# Designing a minibinder for a PRD domain-containing protein

The target is a PRD domain-containing protein from Propionibacteriales, possibly a single domain of it.

Target sequence: MSASRFVTHLRYVFARIDRRVQIDDTPHALVHSISETYPDEMATAQRIAYLVQVGLRASITGDETAFVALHVARLVKDVRGLERQPGHGGRAEGRT

Starting minibinder: MSEVERILEESRDDPPAERAILLIVAGSVLRQAAGSMSRAERKRAARRLLRVARELLRRLPPSPVSESVREVKREAERIVEAD

Predicted starting complex, target first:
Amino acid sequence: MSASRFVTHLRYVFARIDRRVQIDDTPHALVHSISETYPDEMATAQRIAYLVQVGLRASITGDETAFVALHVARLVKDVRGLERQPGHGGRAEGRT
Amino acid sequence: MSEVERILEESRDDPPAERAILLIVAGSVLRQAAGSMSRAERKRAARRLLRVARELLRRLPPSPVSESVREVKREAERIVEAD
């Protein structure tokens, strides 16, 4: 489920690069927040951006890179949650 | 089947360079989430990564992309061979 969303997202990124209509209007504060909240996932996304540049001979915006990082973070959470999820599977117990 | 394995399954008909990028993501996710996976799950995901990496290396020209795929291959081999 999360994997299908990620693959679909990456396909849209590749298509937007191909058509030169990449996302570049994301507020800087949001992109910065993603970098601070998900540093490992952002590092993975930055490696992806580099490989897109050298392998597909295309530039990728910092906004697209940040959205890739969010999707990576979701994947990691989903893998971790499948192992740490006893009971009803609820993440928030509702107390917060 | 783990989300790592599903990435590779969902993308198997994609162009080789795009598959390689997705393989590299799958390897990074496996590394980041390994502590939450059982040993059997890690090895199964690593075997899938290894199989796809070998296929892609036969199709990709020498490049930074193929070098990154080779790095994923080496990491997957270490996981598969670990006792």
């Amino acid at each position: 489920m999360s994997a299908s969303r990620f693959v679909t997202h990456l396909r849209y990124v590749f298509a937007r690069i191909d058509r030169r209509v990449q996302i570049d209007d994301t507020p800087h504060a949001l992109v910065h927040s993603i970098s601070e909240t998900y540093p490992d996932e952002m590092a993975t996304a930055q490696r992806i951006a580099y490989l897109v540049q050298v392998g597909l001979r295309a530039s990728i915006t910092g906004d697209e890179t940040a959205f890739v990082a969010l999707h990576v973070a979701r994947l990691v959470k989903d893998v971790r949650g499948l192992e740490r999820q006893p009971g009803h599977g609820g993440r928030a117990e509702g107390r917060t | 089947m783990s989300e790592v394995e599903r990435i590779l399954e969902e993308s198997r008909d994609d162009p080789p360079a795009e598959r390689a990028i997705l393989l590299i993501v799958a390897g990074s996710v496996l590394r980041q989430a390994a502590g939450s996976m059982s040993r059997a799950e890690r090895k199964r995901a690593a075997r899938r990564l290894l199989r796809v990496a070998r296929e892609l290396l036969r199709r990709l020209p020498p490049s930074p992309v193929s070098e990154s795929v080779r790095e994923v291959k080496r990491e997957a081999e270490r996981i598969v061979e670990a006792d």

All structures and binding effects here are computed rather than measured, so experiments might tell a different story.

1. What does E41Y do to the starting design, which is the current lead? The binder's Glu41, in helix 3, has no lasting contact with the target. Predicted binding is reduced, and the swap is dropped. The model can no longer place the binder reliably. Since the glutamate held no interface contact to lose, the contacts do not explain the result.

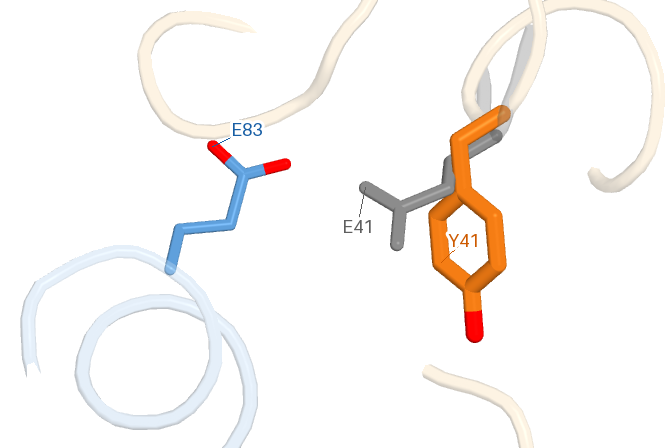
E41Y near the target's Glu83, with the variant overlaid on the earlier pose, the old side chain gray, the new one orange and target residues blue. Throughout, dashed lines are the polar contacts of just the one model drawn; the text counts only contacts that most of the models share.

2. How does the starting design respond to S68V? The binder's Ser68, in helix 4, rests against the target's Leu51. The swap reduces predicted binding and is not kept. Valine would seem a natural neighbor for leucine, but the variant's position on the target is too uncertain to show what goes amiss in this background.

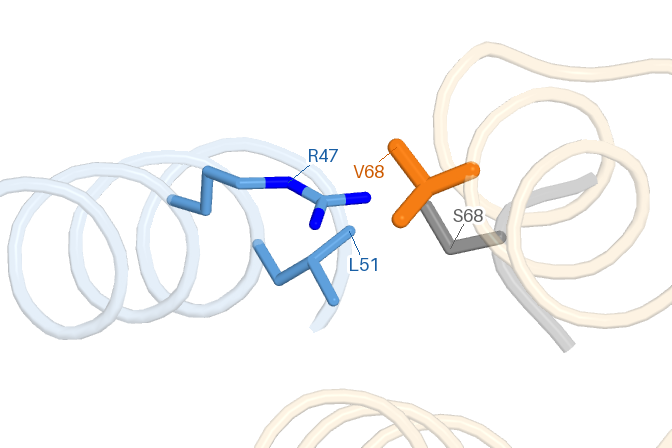
S68V beside the target's Arg47 and Leu51.

3. What happens with E71A? The binder's Glu71, also in helix 4, forms a salt bridge with the target's Arg47. Predicted binding is reduced, so the glutamate stays. No dependable complex emerges. Alanine has neither the charge nor the reach to pair with arginine, and losing that pairing is a plausible cause.

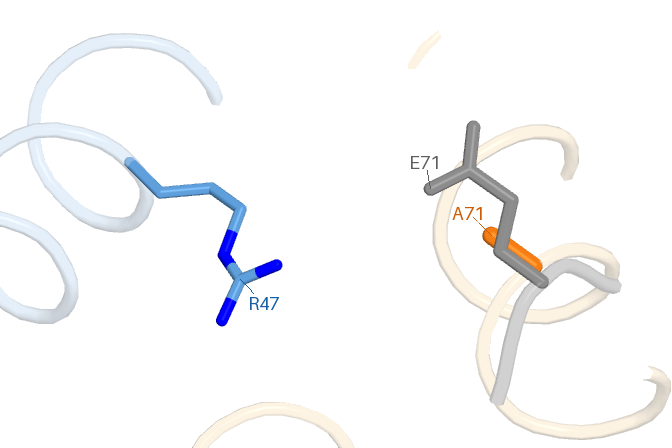
E71A and the target's Arg47.

4. What comes of shortening a glutamate with E10D? In helix 1, the binder's Glu10 lies against the target's Ser4 and hydrogen-bonds to it, while its backbone bonds to the target's Arg11. The result is reduced predicted binding, and the current lead stands. The binder's placement becomes uncertain. Aspartate keeps the charge but may fall short of Ser4, and it is also less suited to a helix.

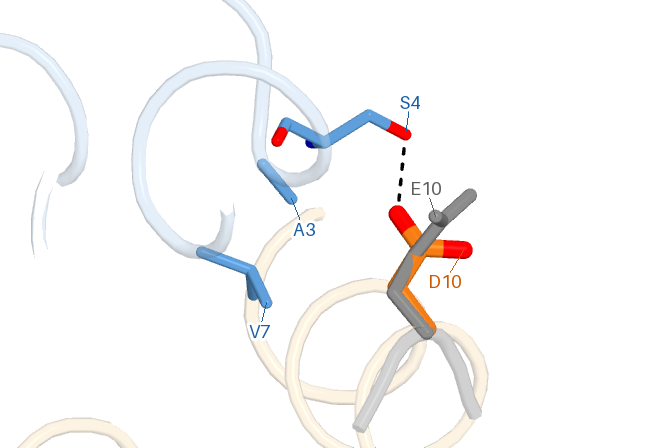
E10D with the target's Ala3, Ser4 and Val7.

5. How do I7F and A33T fare together? The binder's Ile7, in helix 1, sits against the target's Ala3 and Leu75, and its Ala33, in helix 2, meets the target's Val79. Together they reduce predicted binding, and neither is kept. The model settles on no clear arrangement. Both swaps add bulk at nonpolar contacts, so crowding is possible, though it cannot be pinned on either one.

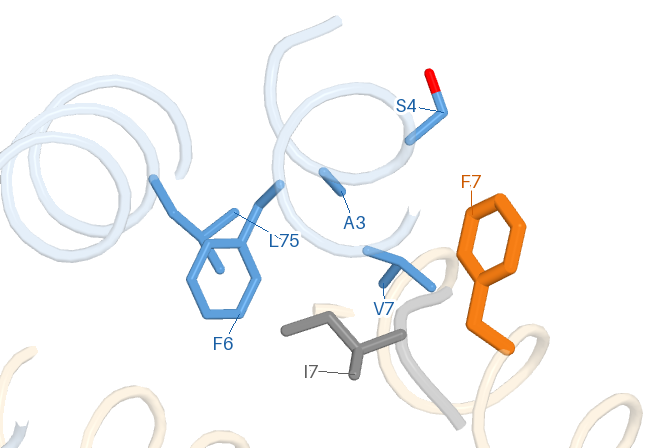
I7F among the target's Ala3, Phe6, Val7 and Leu75.

6. What about E3H with V25F? The binder's Glu3 hydrogen-bonds to the backbone of the target's Ala3 and touches both Ala3 and Val79. The binder's Val25, in helix 2, nestles against the target's Phe6 and Ile48. Predicted binding is reduced and the pair is discarded. With no trustworthy structure to inspect, the cause could be a lost hydrogen bond, a ring too large for the valine's space, or both.

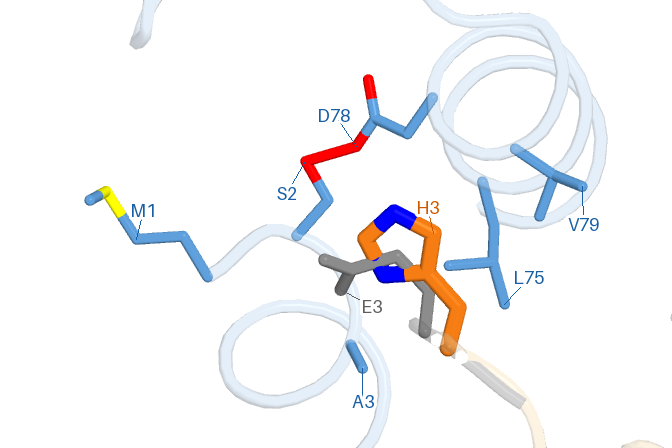
E3H near the target's Ser2, Ala3 and Val79.

7. What follows from placing aromatic rings in helix 1 with E10W and S11Y? The binder's Glu10 hydrogen-bonds to the target's Ser4, and its Ser11 only grazes the target's Arg11. This step reduces predicted binding and is set aside. The docking is unreliable. As in step 4, disturbing the bond to Ser4 could be responsible, but the tyrosine may contribute too.

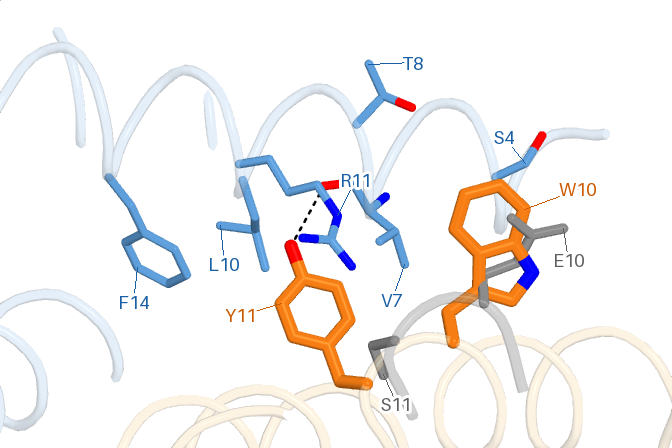
E10W and S11Y facing the target's Ser4, Val7, Arg11 and Phe14.

8. And if S11Y is paired with D14Q? The binder's Ser11 just brushes the target's Arg11, while its Asp14, in the loop after helix 1, makes a salt bridge with that arginine. Predicted binding is reduced, leaving the current lead in place. The complex is again poorly defined. Neutral glutamine cannot make a salt bridge, which may matter, although its effect cannot be separated from the tyrosine's.

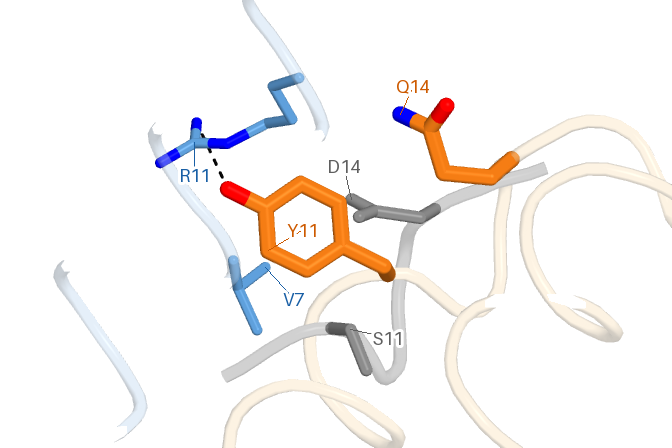
S11Y and D14Q with the target's Val7 and Arg11.

9. What is the effect of trimming a carbon with I21V? The binder's Ile21, in helix 2, fits among the target's Phe14, Ile48, Val52 and Leu56. Reduced predicted binding follows, and isoleucine is retained. The model loses its certainty about where the binder sits, perhaps because valine underfills this hydrophobic patch. Every swap so far has caused the same uncertainty, however, so the starting design may simply be fragile in the model.

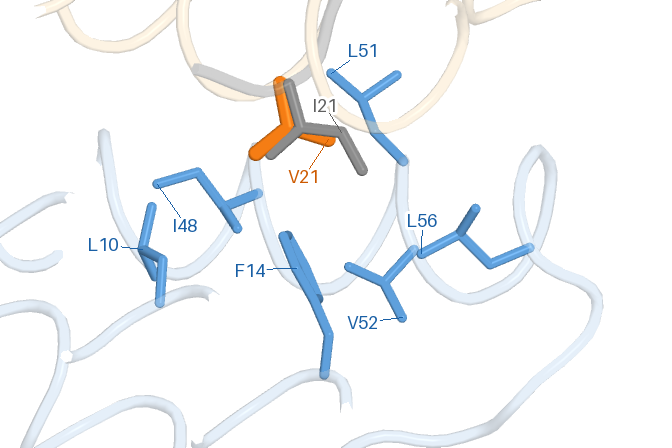
I21V surrounded by the target's Phe14, Ile48, Val52 and Leu56.

10. How does lengthening an acid with D14E turn out? The binder's Asp14 is the loop residue paired with the target's Arg11. Predicted binding is improved, and this variant becomes the current lead. Glu14 keeps the salt bridge and also lies against the arginine, while the binder's Ile21 gains contact with the target's Leu51. The extra methylene probably lets the charges meet more comfortably.

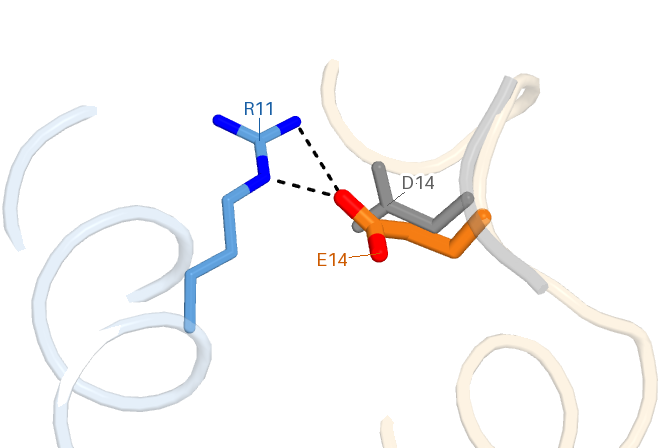
D14E opposite the target's Arg11.

11. With Glu14 in place, what does the charge reversal E77R do? The binder's Glu77, in helix 4, makes no consistent contact with the target. It reduces predicted binding, so the swap is left behind. Arg77 finds no partner on the target either. The contacts offer no explanation, though a change in charge balance within the binder is conceivable.

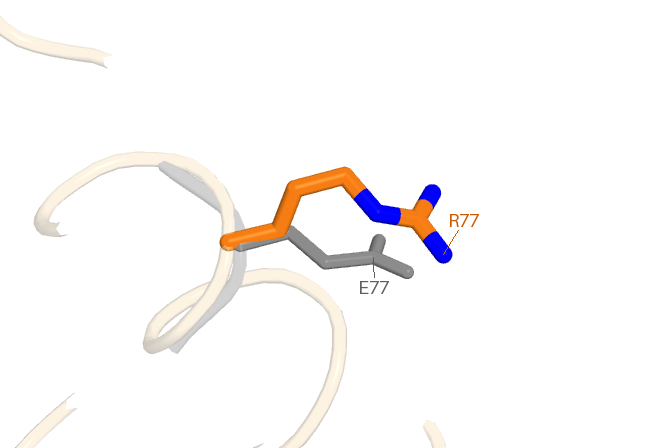
E77R, with no target residue close enough to be drawn.

12. What happens when L22E puts a charge in helix 2? The binder's Leu22 covers the target's Phe6, Val7 and Leu10. Predicted binding is essentially unchanged, and the current lead keeps its leucine. Glu22 still touches Val7 and Leu10 but lets go of Phe6. Elsewhere, the binder's Arg6 reaches the target's Met1, and its Ile21 loses the target's Leu51. Glutamate's nonpolar stem may stand in for part of the leucine.

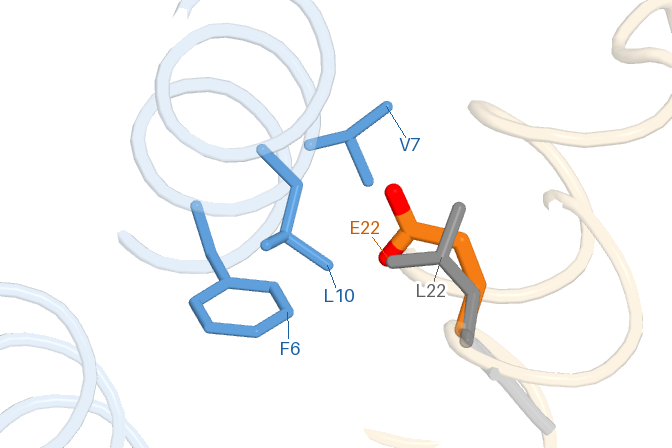
L22E against the target's Phe6, Val7 and Leu10.

13. How does S68V fare now that the binder carries Glu14? As before, the binder's Ser68 leans on the target's Leu51. This time predicted binding is greatly improved, and Val68 joins the current lead. The valine touches the target's Tyr50 as well as Leu51. The binder's Ala17 gains the target's Gly55 and Leu56, and its Ile24 gains Arg47, while its Glu14, Ile21 and Leu22 give up some packing. A nonpolar side chain plausibly suits this surface better than a hydroxyl. Yet the same swap reduced predicted binding in step 2, so the benefit depends on context, perhaps on Glu14 first steadying the complex.

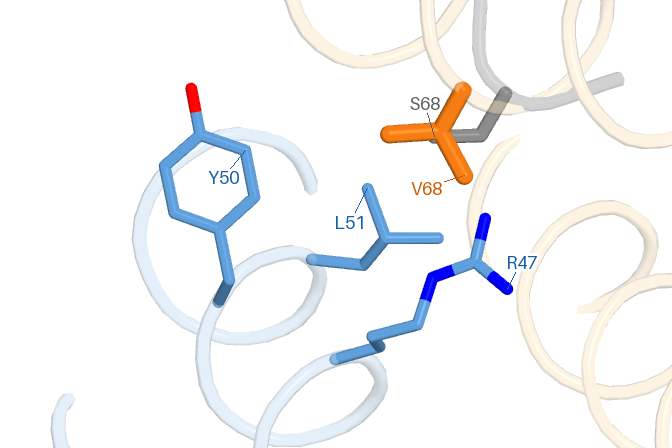
S68V alongside the target's Arg47, Tyr50 and Leu51.

14. What do A20D and S28T bring to helix 2? The binder's Ala20 only skims the target's Leu51, and its Ser28 touches and hydrogen-bonds to the target's Thr44. Predicted binding is sharply reduced, and both swaps are dropped. The model cannot dock this variant with any assurance. A charge beside leucine could be costly, as could an added methyl against Thr44, and this step cannot tell them apart.

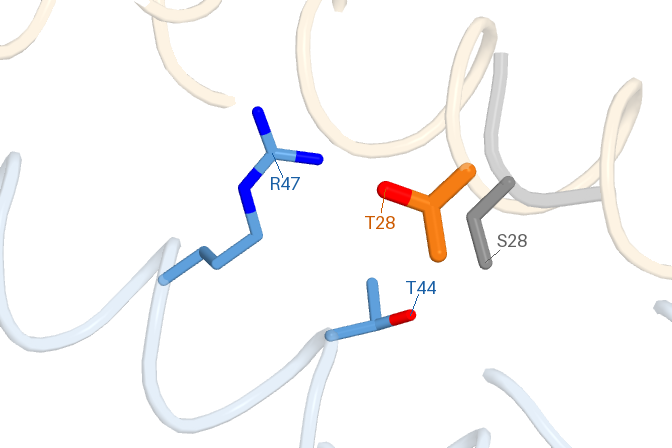
S28T by the target's Thr44 and Arg47, with the variant overlaid on the earlier pose.

15. What difference does S66T make? The binder's Ser66, in helix 4, has no regular partner on the target. Predicted binding stays about level, so the current lead is unaltered. Thr66 also stays clear of the target. The binder's Gln32 picks up the target's Asp40, and its Glu18 loses Leu56. A conservative swap away from the contact surface probably has little to act on.

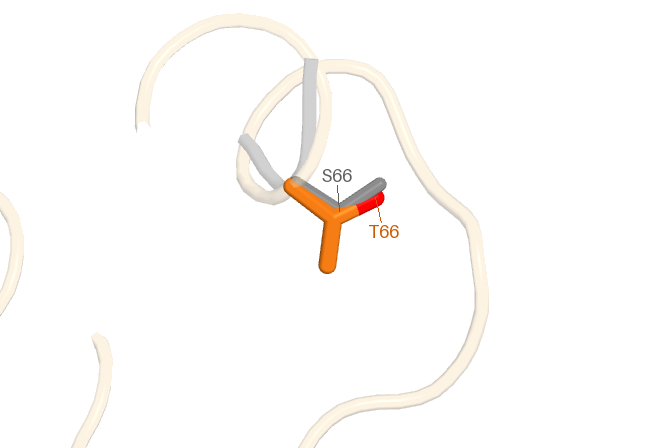
S66T, too far from the target for any of its residues to be drawn.

16. What results from combining I7P and Q32L? The binder's Ile7 contacts the target's Ala3 and Leu75. Its Gln32, in helix 2, touches the target's Glu41 and Val76 and makes a backbone hydrogen bond with Arg80. The pair strongly reduces predicted binding and is not carried forward. No reliable pose remains. Proline may break helix 1, and leucine would put a greasy group beside an acidic patch, so either could be to blame.

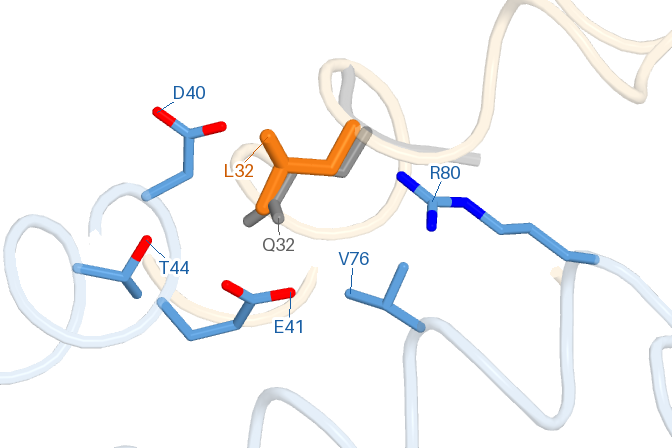
Q32L amid the target's Asp40, Glu41, Thr44, Val76 and Arg80.

17. What does an extra carbon do in V25I? The binder's Val25 sits against the target's Phe6 and Ile48. Predicted binding is greatly reduced, and valine stays. Ile25 keeps both partners, and the binder's Val29 gains the target's Val76. However, the binder's Glu10 loses its hydrogen bond to the target's Ser4, and its Glu18 loses Leu56. The larger side chain may nudge the binder out of position, which would also fit the result with phenylalanine in step 6.

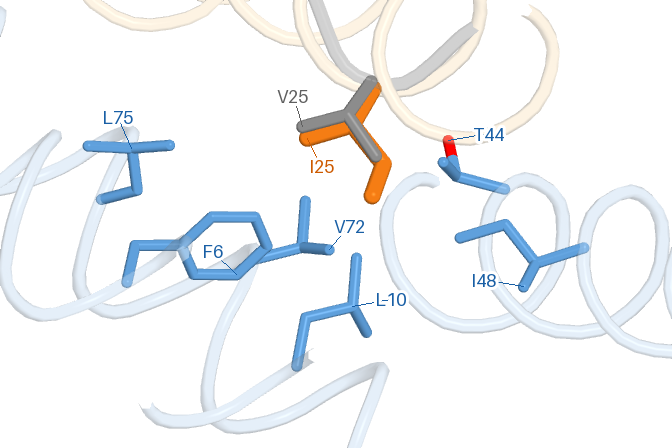
V25I among the target's Phe6, Leu10, Ile48 and Leu75.

18. How do A17L and I24Y work out in helix 2? The binder's Ala17 touches the target's Gly55 and Leu56, and its Ile24 touches Arg47 and Leu51. Predicted binding is greatly improved, and both swaps enter the current lead. Each keeps its old partners, with Leu17 also reaching the target's Phe14 and Tyr24 reaching Thr44. The binder's Glu3 gains a hydrogen bond to the target's Ser2, and its Arg31 is no longer close to the like-charged Arg47, while other packing shifts both ways. Leucine probably fills spare hydrophobic space, and a tyrosine ring is well suited to lying along arginine. Neither swap is tested alone, so the credit belongs to the pair.

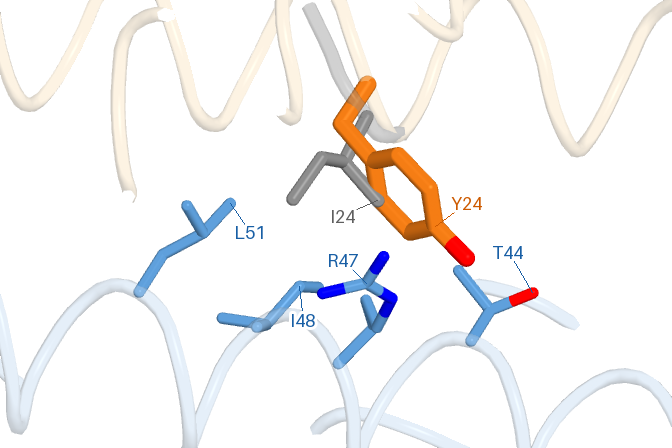
I24Y next to the target's Thr44, Arg47, Ile48 and Leu51.

19. What does the smaller side chain of V29A do? The binder's Val29, in helix 2, meets the target's Leu75 and Val76. Predicted binding is virtually unchanged, and the swap is not adopted. Ala29 holds on to Leu75 alone. The binder's Val4 gains the target's Val79, its Ile7 trades Leu75 for Phe6, and its Tyr24 loses Leu51. These small rearrangements may offset one another.

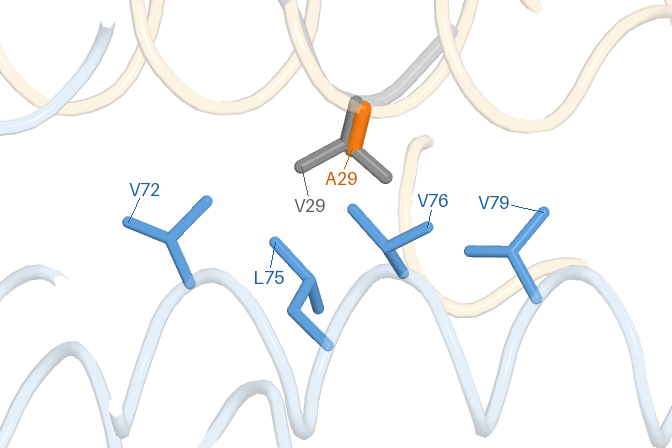
V29A facing the target's Val72, Leu75, Val76 and Val79.

The best design overall comes from step 18. It carries D14E, A17L, I24Y and S68V, and its predicted binding is greatly improved over the start, with a confidently modelled interface.

Final minibinder: MSEVERILEESRDEPPLERAILLYVAGSVLRQAAGSMSRAERKRAARRLLRVARELLRRLPPSPVSEVVREVKREAERIVEAD

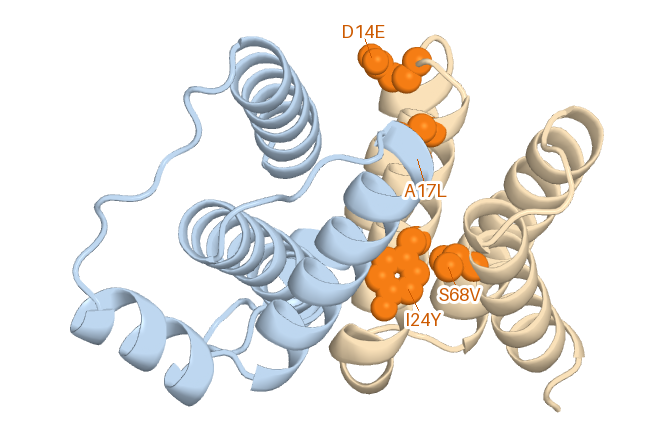
The final complex, with the target pale blue, the binder pale orange and side chains that differ from the start shown as orange spheres.

What, then, does this target want from a binder? The predictions favor a closely fitted, mostly nonpolar face on helix 2. The binder's Ile21 and Val25 lie at its center, covering the target's Phe6, Leu10, Phe14, Ile48 and Leu51, and size appears to matter at both. They also favor the combination of Leu17, by the target's Phe14 and Leu56, and Tyr24, along its Arg47. In helix 4, a small nonpolar Val68 suits the target's Leu51, at least once Glu14 is present.

Around that core, the predictions favor glutamates on the binder: Glu10 to hydrogen-bond with the target's Ser4, and Glu14 and Glu71 to pair with its Arg11 and Arg47. The binder's positions 22, 29 and 66 tolerate the swaps tried there.

The modelled results argue against shrinking the binder's Ile21, enlarging Val25, shortening Glu10 or removing the charge of Glu71. Proline in helix 1 and an acid at position 20 are also suspect, though each is tried only with a second swap. Even positions that do not touch the target, such as the binder's 41 and 77, can reduce predicted binding when changed.